Target, a DUF7344 domain-containing protein from Halopelagius: MSNSIPHSQLDSLAETDDVSRNDLFEALTESRRRTVLATIATAGTPIELRSLARAVAREETDVTDADVPEEAFERVSVSLYHTHLPKLANLGLIEFDARERVVESAADGVDSLCL

Starting binder, a nanobody (VHH) of 121 residues: QVQLVESGGGLVQAGGSLRLSCTASGYISSIWSMAWYRQAPGKERELVAAISFRGIINYADSVKGRFTISRDNTKNTVSLQMDSLKPEDTAVYYCNALAQPRGRGSLDEFWGQGTQVTVSS

Folding the sequences together gives this model.
């Protein structure tokens, strides 16, 4: 995984979502938000918060599927629910249903981030 | 059936402190998280701080270093210590809980009625 997103991908996402390029760049400098988007692109939507958080925690702790520590899962879950998913939704990159705890859809440009 | 009751709001001068408290009551099997949100006039409601069952904390950037969230799981109570208050902190503060009511298989979200915090210069 790269430390930065190429400028061409930023331009494409900004054009499709009517958001400022600076807002999009800021949102995507956070490694956890990039991992979230990559997970969504691979797994598809709809995806439950629980499943998304487990996948992100697995990636961050570099363990196999069955060995995600419960504390890591909780840390990711809290930050996704209260901070990261709302921020991505406000930028139009995803549709997050907080009541059902489901990411319902993702913007078209999100799929291309994992090519 | 689950009720959240906030207390501790009020009027305070800039630079002052307040402590908010929220207690969750009713028939509750588990509480996954509790949080404080706030809403100023004309603005969207925003997260201030959240704390999980295991004590994992998330703060909004605007309050880091000034506010401290804590909880007492034996009383299902969350508190928000607010220090170095600024006029920009003026808002209605709402308690939030993600909890499983007794007899339910899933988590639900619950909100308090809100408590006013007013910071004067």
């Amino acid at each position: 995984m790269s430390n930065s997103i190429p400028h061409s991908q930023l331009d494409s996402l900004a054009e499709t979502d009517d958001v400022s390029r600076n807002d999009l760049f800021e949102a995507l400098t956070e490694s956890r938000r990039r991992t979230v988007l990559a997970t969504i692109a691979t797994a598809g939507t709809p995806i439950e918060l629980r499943s998304l958080a487990r996948a992100v925690a697995r990636e961050e702790t570099d363990v196999t599927d069955a060995d995600v520590p419960e504390e890591a899962f909780e840390r990711v879950s809290v930050s996704l629910y209260h901070t990261h998913l709302p921020k991505l939704a406000n930028l139009g990159l995803i549709e997050f249903d907080a009541r059902e705890r489901v990411v319902e859809s993702a913007a078209d440009g999100v799929d291309s981030l994992c090519l | 059936q689950v009720q959240l009751v906030e207390s501790g709001g009020g009027l305070v001068q800039a630079g002052g402190s307040l402590r908010l408290s929220c207690t969750a009551s009713g028939y509750i099997s588990s509480i996954w998280s509790m949080a404080w949100y706030r809403q100023a006039p004309g603005k969207e409601r925003e997260l201030v701080a959240a704390i999980s069952f295991r004590g994992i904390i998330n703060y909004a950037d605007s309050v880091k270093g000034r506010f401290t969230i804590s909880r007492d799981n034996t009383k299902n109570t969350v508190s928000l210590q607010m220090d170095s208050l600024k006029p920009e902190d003026t808002a209605v503060y709402y308690c939030n809980a993600l909890a499983q009511p007794r007899g339910r298989g899933s988590l639900d979200e619950f909100w308090g009625q809100g408590t006013q915090v007013t910071v004067s210069s």

The site is mostly helical. It includes the target's acidic Glu70, Glu71 and Glu74, basic Arg75, hydrophobic Leu49 and Val78, polar Ser77, Ser79 and Thr83, and aromatic Tyr81 and His82, plus Arg99 in a loop and Arg101 in a strand.

All structures and binding effects here come from calculation, not experiment. Residues are numbered sequentially along each chain, without an antibody numbering scheme, and CDR1 to CDR3 are the binder's variable loops. Each design mutates the working design, the best binder so far, and is compared with it. The first working design is the starting nanobody, which has no reliable placement on the target.

## Design 1: Trp32 and Ile56

What happens with tyrosine in place of Trp32 in CDR1 and threonine in place of Ile56 in CDR2?

Prediction: The pair is disfavored by the calculation. Both side chains become smaller and more polar, but neither design is placed reliably, so contacts cannot explain the result.

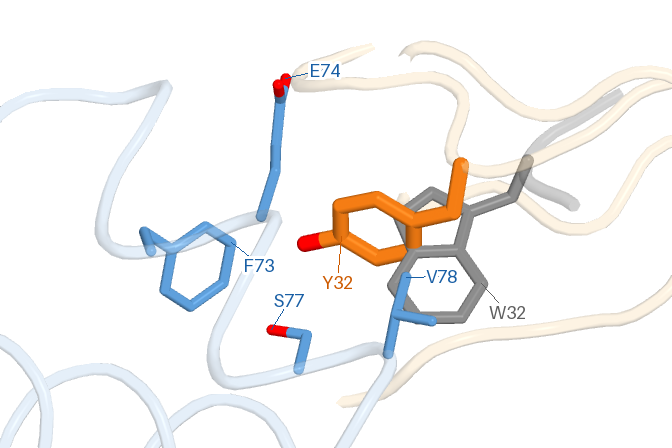
Tyrosine (orange) in place of Trp32 (gray), with target Phe73, Glu74, Ser77 and Val78 (blue). In every panel, a dashed line is a polar contact in that particular model; the text follows the consensus of the predictions, so the two can differ.

## Design 2: Leu98

What does valine in place of Leu98 in CDR3 do?

Prediction: It is predicted to improve binding greatly. The nanobody now takes a defined position, with Val98 against the target's Tyr81. The shorter, branched side chain may fit better beside that ring. Val98 joins the working design.

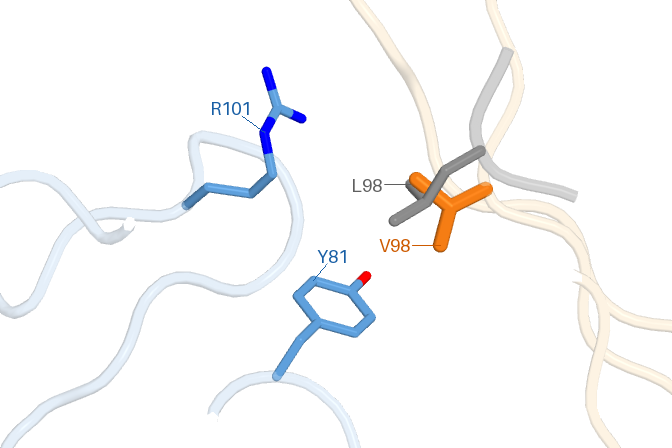
Valine in place of Leu98, with target Tyr81 and Arg101.

## Design 3: Asn58

How does tyrosine in place of Asn58 in CDR2 fare?

Prediction: This is a poorer predicted binder. Asn58 rests against the target's Ser79 and hydrogen-bonds to its Thr83. Tyrosine keeps the packing but loses the bond, which suggests that the short amide suits this polar spot. Asn58 stays.

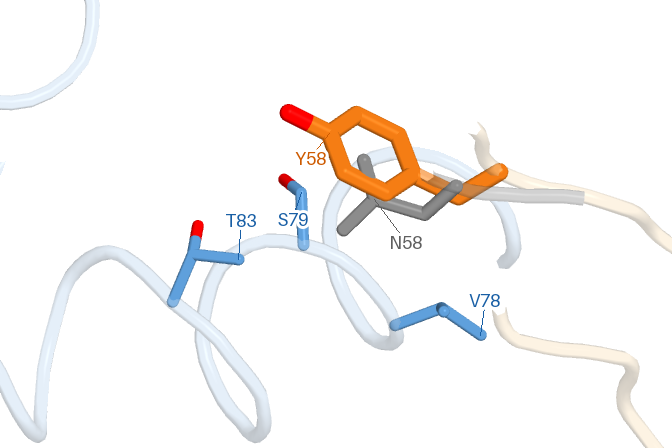
Tyrosine in place of Asn58, with target Val78, Ser79 and Thr83.

## Design 4: Ala35 and Ala50

What follows from histidine in place of Ala35 in CDR1 and threonine in place of Ala50 in CDR2?

Prediction: The calculation strongly disfavors the pair. In the working design, Ala50 packs against the target's His82 and Ala35 grazes it, whereas the mutant has no dependable binding position. Larger side chains may crowd His82, though neither mutation can be blamed alone.

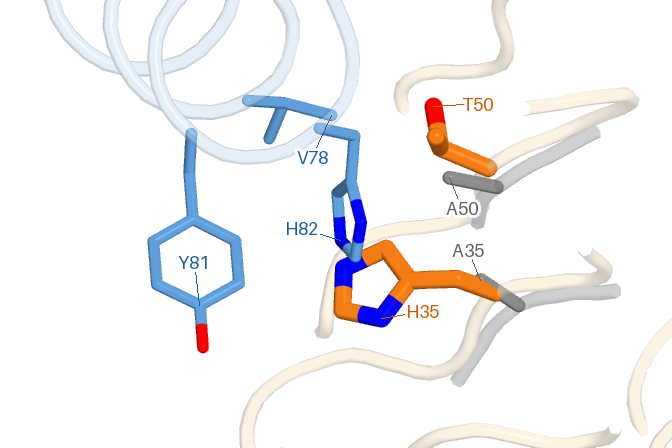
Histidine in place of Ala35 and threonine in place of Ala50, overlaid on the working design's pose, with target Val78, Tyr81 and His82.

## Design 5: Phe53 and Ile57

How does CDR2 respond to glycine in place of Phe53 and proline in place of Ile57?

Prediction: Together they are predicted to improve binding. Phe53 has no consistent target contact, while glycine brushes the target's Glu74. Proline gives up Ile57's faint contact with target Arg75. Elsewhere, binder Trp32 gains packing against target Leu49, and binder Glu44 loses a hydrogen bond to target Asn90.

Glycine frees the backbone and proline restricts it, so the benefit may lie in loop shape. Both mutations carry forward.

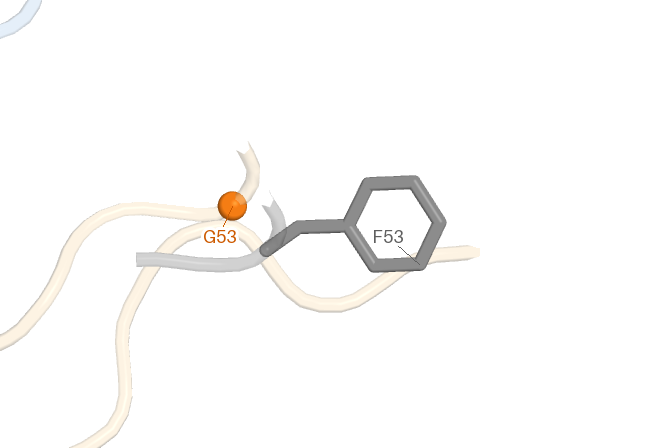
Glycine in place of Phe53, with no target residue near enough to show.

## Design 6: Ala35

What is the effect of serine in place of Ala35?

Prediction: It is predicted to impair binding. Either residue only grazes the target's His82, so the contacts offer no clear reason. The added hydroxyl may be costly to bury without a partner.

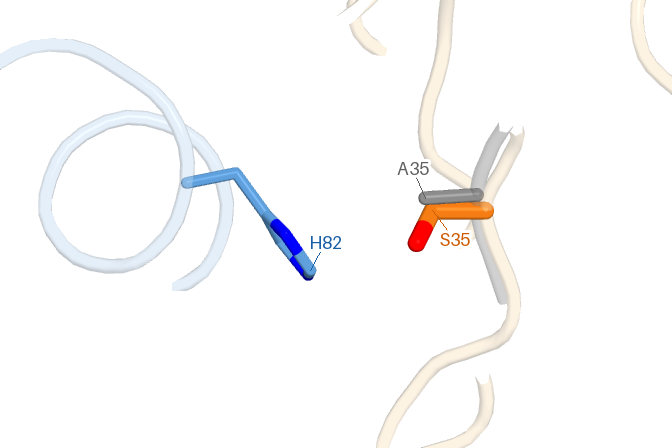
Serine in place of Ala35, with target His82.

## Design 7: Gly53 and Asn58

What about arginine in place of Gly53 and glutamine in place of Asn58?

Prediction: The combination is disfavored by the calculation. Despite its positive charge, arginine merely brushes the target's Glu74, as glycine does. Glutamine still lies against target Ser79, but its hydrogen bond goes to the backbone of target Val78 instead of Thr83. Binder Trp32 also loses its packing with target Leu49. Either mutation could be responsible.

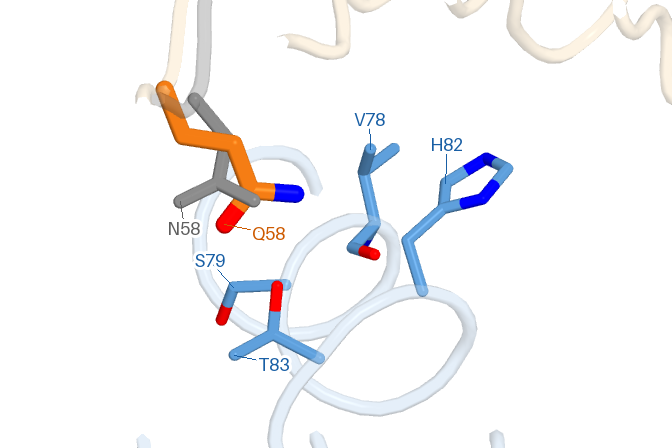
Glutamine in place of Asn58, with target Val78, Ser79, His82 and Thr83.

## Design 8: Ile56

How does arginine in place of Ile56 compare?

Prediction: It gives a poorer predicted binder. Isoleucine packs against the target's Glu71 and Arg75. Arginine keeps only the Arg75 contact and brings like charges together, so repulsion is a likely cost. The packing between binder Trp32 and target Leu49 also disappears.

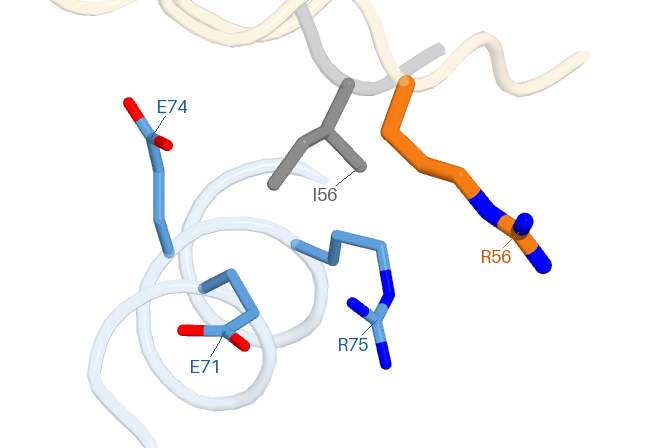
Arginine in place of Ile56, with target Glu71, Glu74 and Arg75.

## Design 9: Trp32 and Glu109

What comes of histidine in place of Trp32 and, in CDR3, leucine in place of Glu109?

Prediction: These mutations are predicted to impair binding severely. Trp32 covers the target's Leu49, Ser77, Val78 and Tyr81, and Glu109 hydrogen-bonds to that same tyrosine. The mutant cannot be placed with confidence, plausibly because histidine offers less hydrophobic surface and leucine's side chain cannot hydrogen-bond.

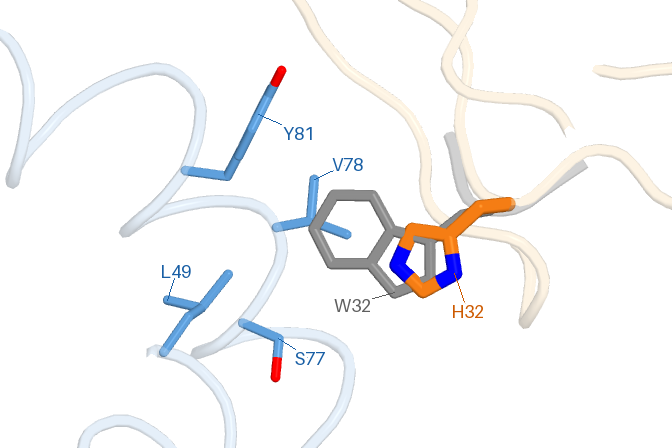
Histidine in place of Trp32, overlaid on the working design's pose, with target Leu49, Ser77, Val78 and Tyr81.

## Design 10: Ala35

What does threonine in place of Ala35 do?

Prediction: The calculation disfavors it. Threonine turns a faint contact with the target's His82 into packing and a hydrogen bond. However, binder Ala50 loses its packing with His82, binder Asn58 its packing with target Ser79, and binder Glu109 its bond to target Tyr81. The extra bulk seems to disturb the surrounding fit.

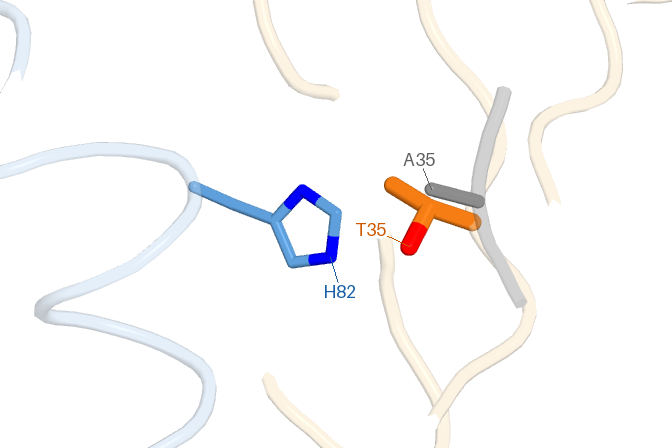
Threonine in place of Ala35, with target His82.

## Design 11: Trp32

How does leucine in place of Trp32 fare?

Prediction: This is a much poorer predicted binder. Where tryptophan spreads across the target's Leu49, Ser77, Val78 and Tyr81, leucine only skims Ser77 and Val78. Hydrophobicity alone appears insufficient, and this patch probably needs a broad, flat ring.

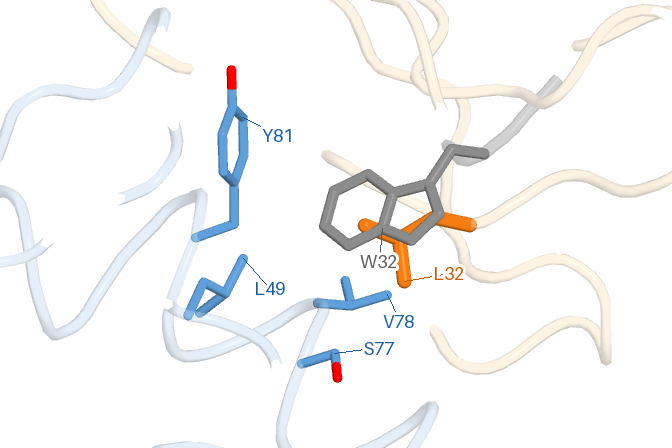
Leucine in place of Trp32, with target Leu49, Ser77, Val78 and Tyr81.

## Design 12: Ala35

What happens with proline in place of Ala35?

Prediction: Proline is predicted to impair binding. It meets the target's His82 more fully than alanine does, but binder Ala50 stops packing against His82, and binder Asn58 against target Ser79. Again, there may be little room for anything beyond a methyl group. Ala35 stays.

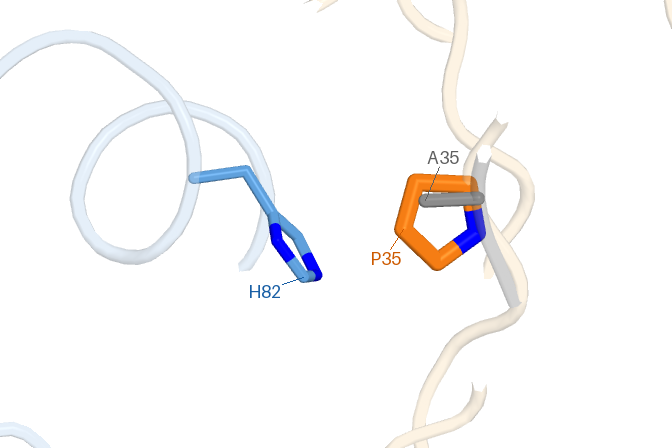
Proline in place of Ala35, with target His82.

## Design 13: Ser52 and Arg54

What is the effect of tyrosine in place of Ser52 and histidine in place of Arg54, both in CDR2?

Prediction: The pair is heavily disfavored by the calculation. Ser52 hydrogen-bonds to the target's Glu74, which Arg54 also holds through packing, a backbone hydrogen bond and a salt bridge. The mutant has no reliable placement. Tyrosine may crowd the loop, and mostly neutral histidine is a poor substitute in a salt bridge, but their effects cannot be separated.

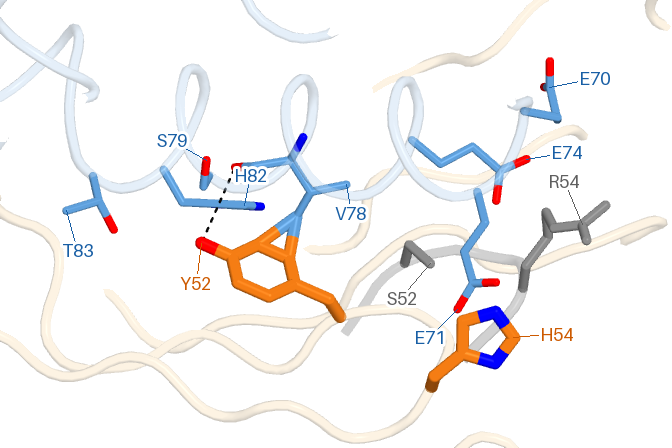
Tyrosine in place of Ser52 and histidine in place of Arg54, with target residues including Glu70, Glu71, Glu74 and Val78.

## Design 14: Trp32 and Ser52

What about phenylalanine in place of Trp32 and glycine in place of Ser52?

Prediction: The result is a better predicted binder. Phenylalanine keeps tryptophan's packing against the target's Ser77, Val78 and Tyr81, though not Leu49. Glycine gives up serine's hydrogen bond to target Glu74 and only grazes Glu74 and Val78. In exchange, the backbones of binder Gly53 and Gly55 now hydrogen-bond to Glu74, and binder Arg54 lies against target Glu70.

Removing the serine side chain may let the loop close around the carboxylate, although neither mutation is tested alone. Both enter the working design.

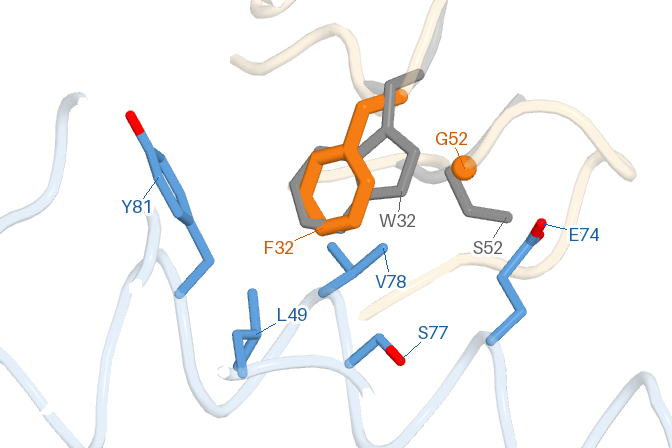
Phenylalanine in place of Trp32 and glycine in place of Ser52, with target Leu49, Glu74, Ser77, Val78 and Tyr81.

## Design 15: Phe32 and Pro57

What follows from leucine in place of Phe32 and arginine in place of Pro57?

Prediction: The calculation strongly disfavors this design. Phenylalanine's packing gives way to glancing contacts with the target's Leu49, Ser77, Val78 and Tyr81. Pro57 has a backbone hydrogen bond to target Arg75 in the working design, while arginine makes no lasting contact. Binder Ser33 loses its packing with target Val78, although binder Asn58 regains a bond to target Thr83. Design 11 suggests that leucine accounts for some of the cost.

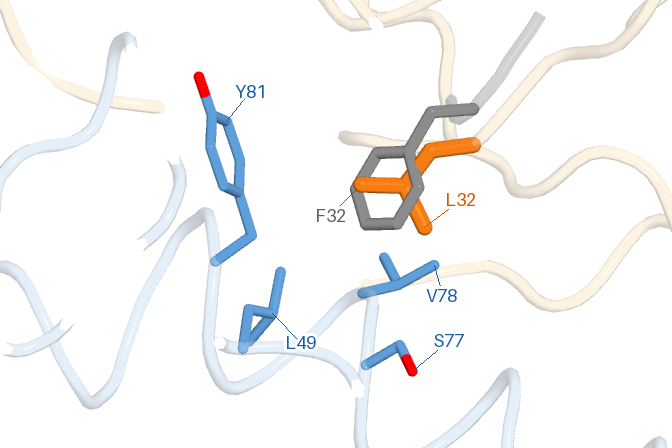
Leucine in place of Phe32, with target Leu49, Ser77, Val78 and Tyr81.

## Design 16: Phe32 and Pro57

How do tyrosine in place of Phe32 and aspartate in place of Pro57 fare?

Prediction: They are predicted to impair binding greatly. Tyrosine stays against the target's Tyr81 and hydrogen-bonds to the backbone of its Ser77, but no longer packs with Ser77 or Val78. Aspartate loses proline's backbone bond to target Arg75. The hydroxyl may displace the ring, or the loop may loosen without proline.

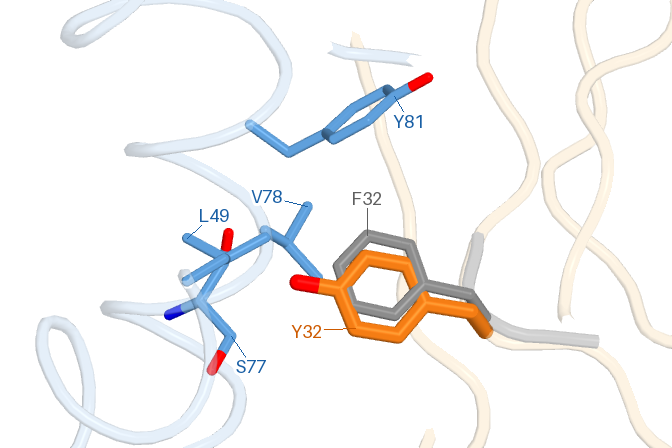
Tyrosine in place of Phe32, with target Leu49, Ser77, Val78 and Tyr81.

## Design 17: Asn58

What does tyrosine in place of Asn58 do in the current working design?

Prediction: Predicted binding is about the same. Asn58 now only skims the target's Arg75, Val78 and Ser79. Tyrosine packs against target Ser79 and Thr83, while binder Ser33 loses its packing with Val78. Unlike in Design 3, there is no Thr83 hydrogen bond to lose, which may explain the different outcome. Asn58 stays.

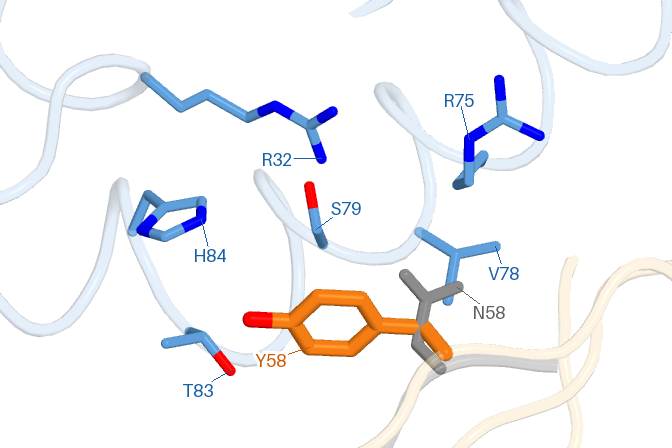
Tyrosine in place of Asn58, with target residues including Arg75, Val78, Ser79 and Thr83.

## Design 18: Ile56

How does valine in place of Ile56 compare?

Prediction: The calculation has no clear preference. Both residues lie against the target's Glu71, Glu74 and Arg75 and make a backbone hydrogen bond to Glu74, so isoleucine's extra carbon seems dispensable. The working design keeps Ile56.

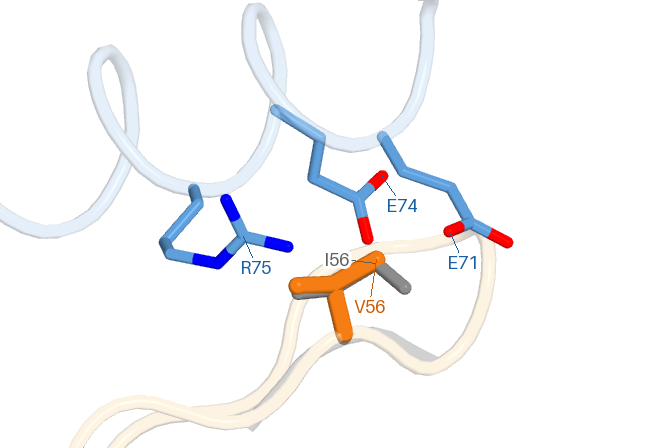
Valine in place of Ile56, with target Glu71, Glu74 and Arg75.

## Design 19: Arg54 and Glu109

What comes of threonine in place of Arg54 and proline in place of Glu109?

Prediction: This is a poorer predicted binder. Threonine keeps arginine's contacts with the target's Glu74, adds a hydrogen bond to it, and packs against target Glu71 instead of Glu70. Proline grazes target Tyr81 where glutamate hydrogen-bonds to it. Binder Gly55 and Ile56 lose their backbone bonds to Glu74, and Ile56 its packing with Glu71. These losses appear to outweigh the gains, which include a bond from binder Asn58 to target Thr83.

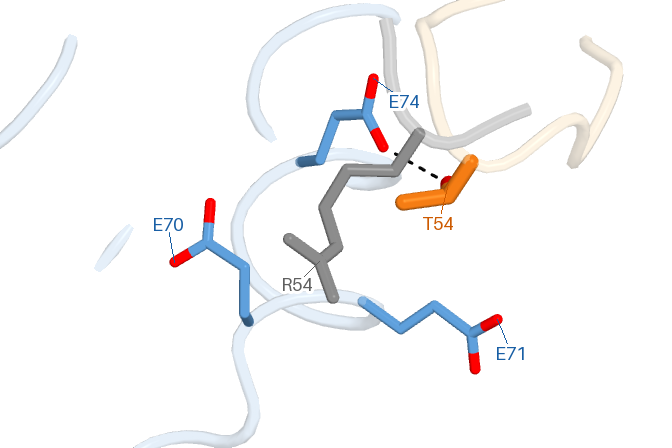
Threonine in place of Arg54, with target Glu70, Glu71 and Glu74.

## The final design

The best overall is Design 14: QVQLVESGGGLVQAGGSLRLSCTASGYISSIFSMAWYRQAPGKERELVAAIGGRGIPNYADSVKGRFTISRDNTKNTVSLQMDSLKPEDTAVYYCNAVAQPRGRGSLDEFWGQGTQVTVSS

It carries phenylalanine in place of Trp32, glycine in place of both Ser52 and Phe53, proline in place of Ile57 and valine in place of Leu98. It is a far better predicted binder than the starting nanobody, with a confidently modelled interface.

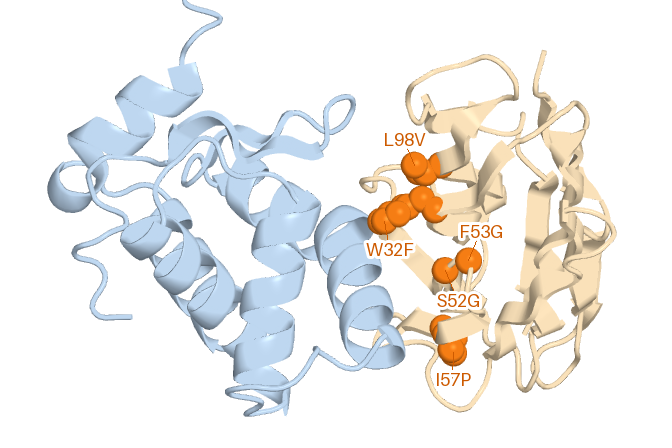
The final complex, with the target pale blue, the binder pale orange and side chains that differ from the start as orange spheres.

## What this target wants

The predictions favor a large, hydrophobic aromatic ring at binder position 32, phenylalanine or tryptophan, against the target's Ser77, Val78 and Tyr81. Tyr81 also takes a hydrogen bond from binder Glu109 and packing from the compact Val98, the only mutation favored on its own. Binder Leu107 rests against target Arg101.

Around the target's Glu74, they favor a glycine-rich CDR2 that hydrogen-bonds through the backbone of binder residues 53 to 56. Isoleucine or valine suits position 56, and binder Pro57 adds a backbone bond to target Arg75. The target's His82 is held by hydrogen bonds from binder Ser33 and Tyr37 and by packing from Tyr37, Leu47 and Ala50, so the framework contributes through positions 37 and 47.

The predictions argue against enlarging binder Ala35, putting leucine at 32, or bringing a positive charge at 56 close to target Arg75. Histidine or tyrosine at 32, tyrosine at 52, and replacements of Ala50, Arg54, Pro57 or Glu109 are also disfavored, but are tested only alongside other mutations. Throughout, a new contact has to be weighed against those it displaces.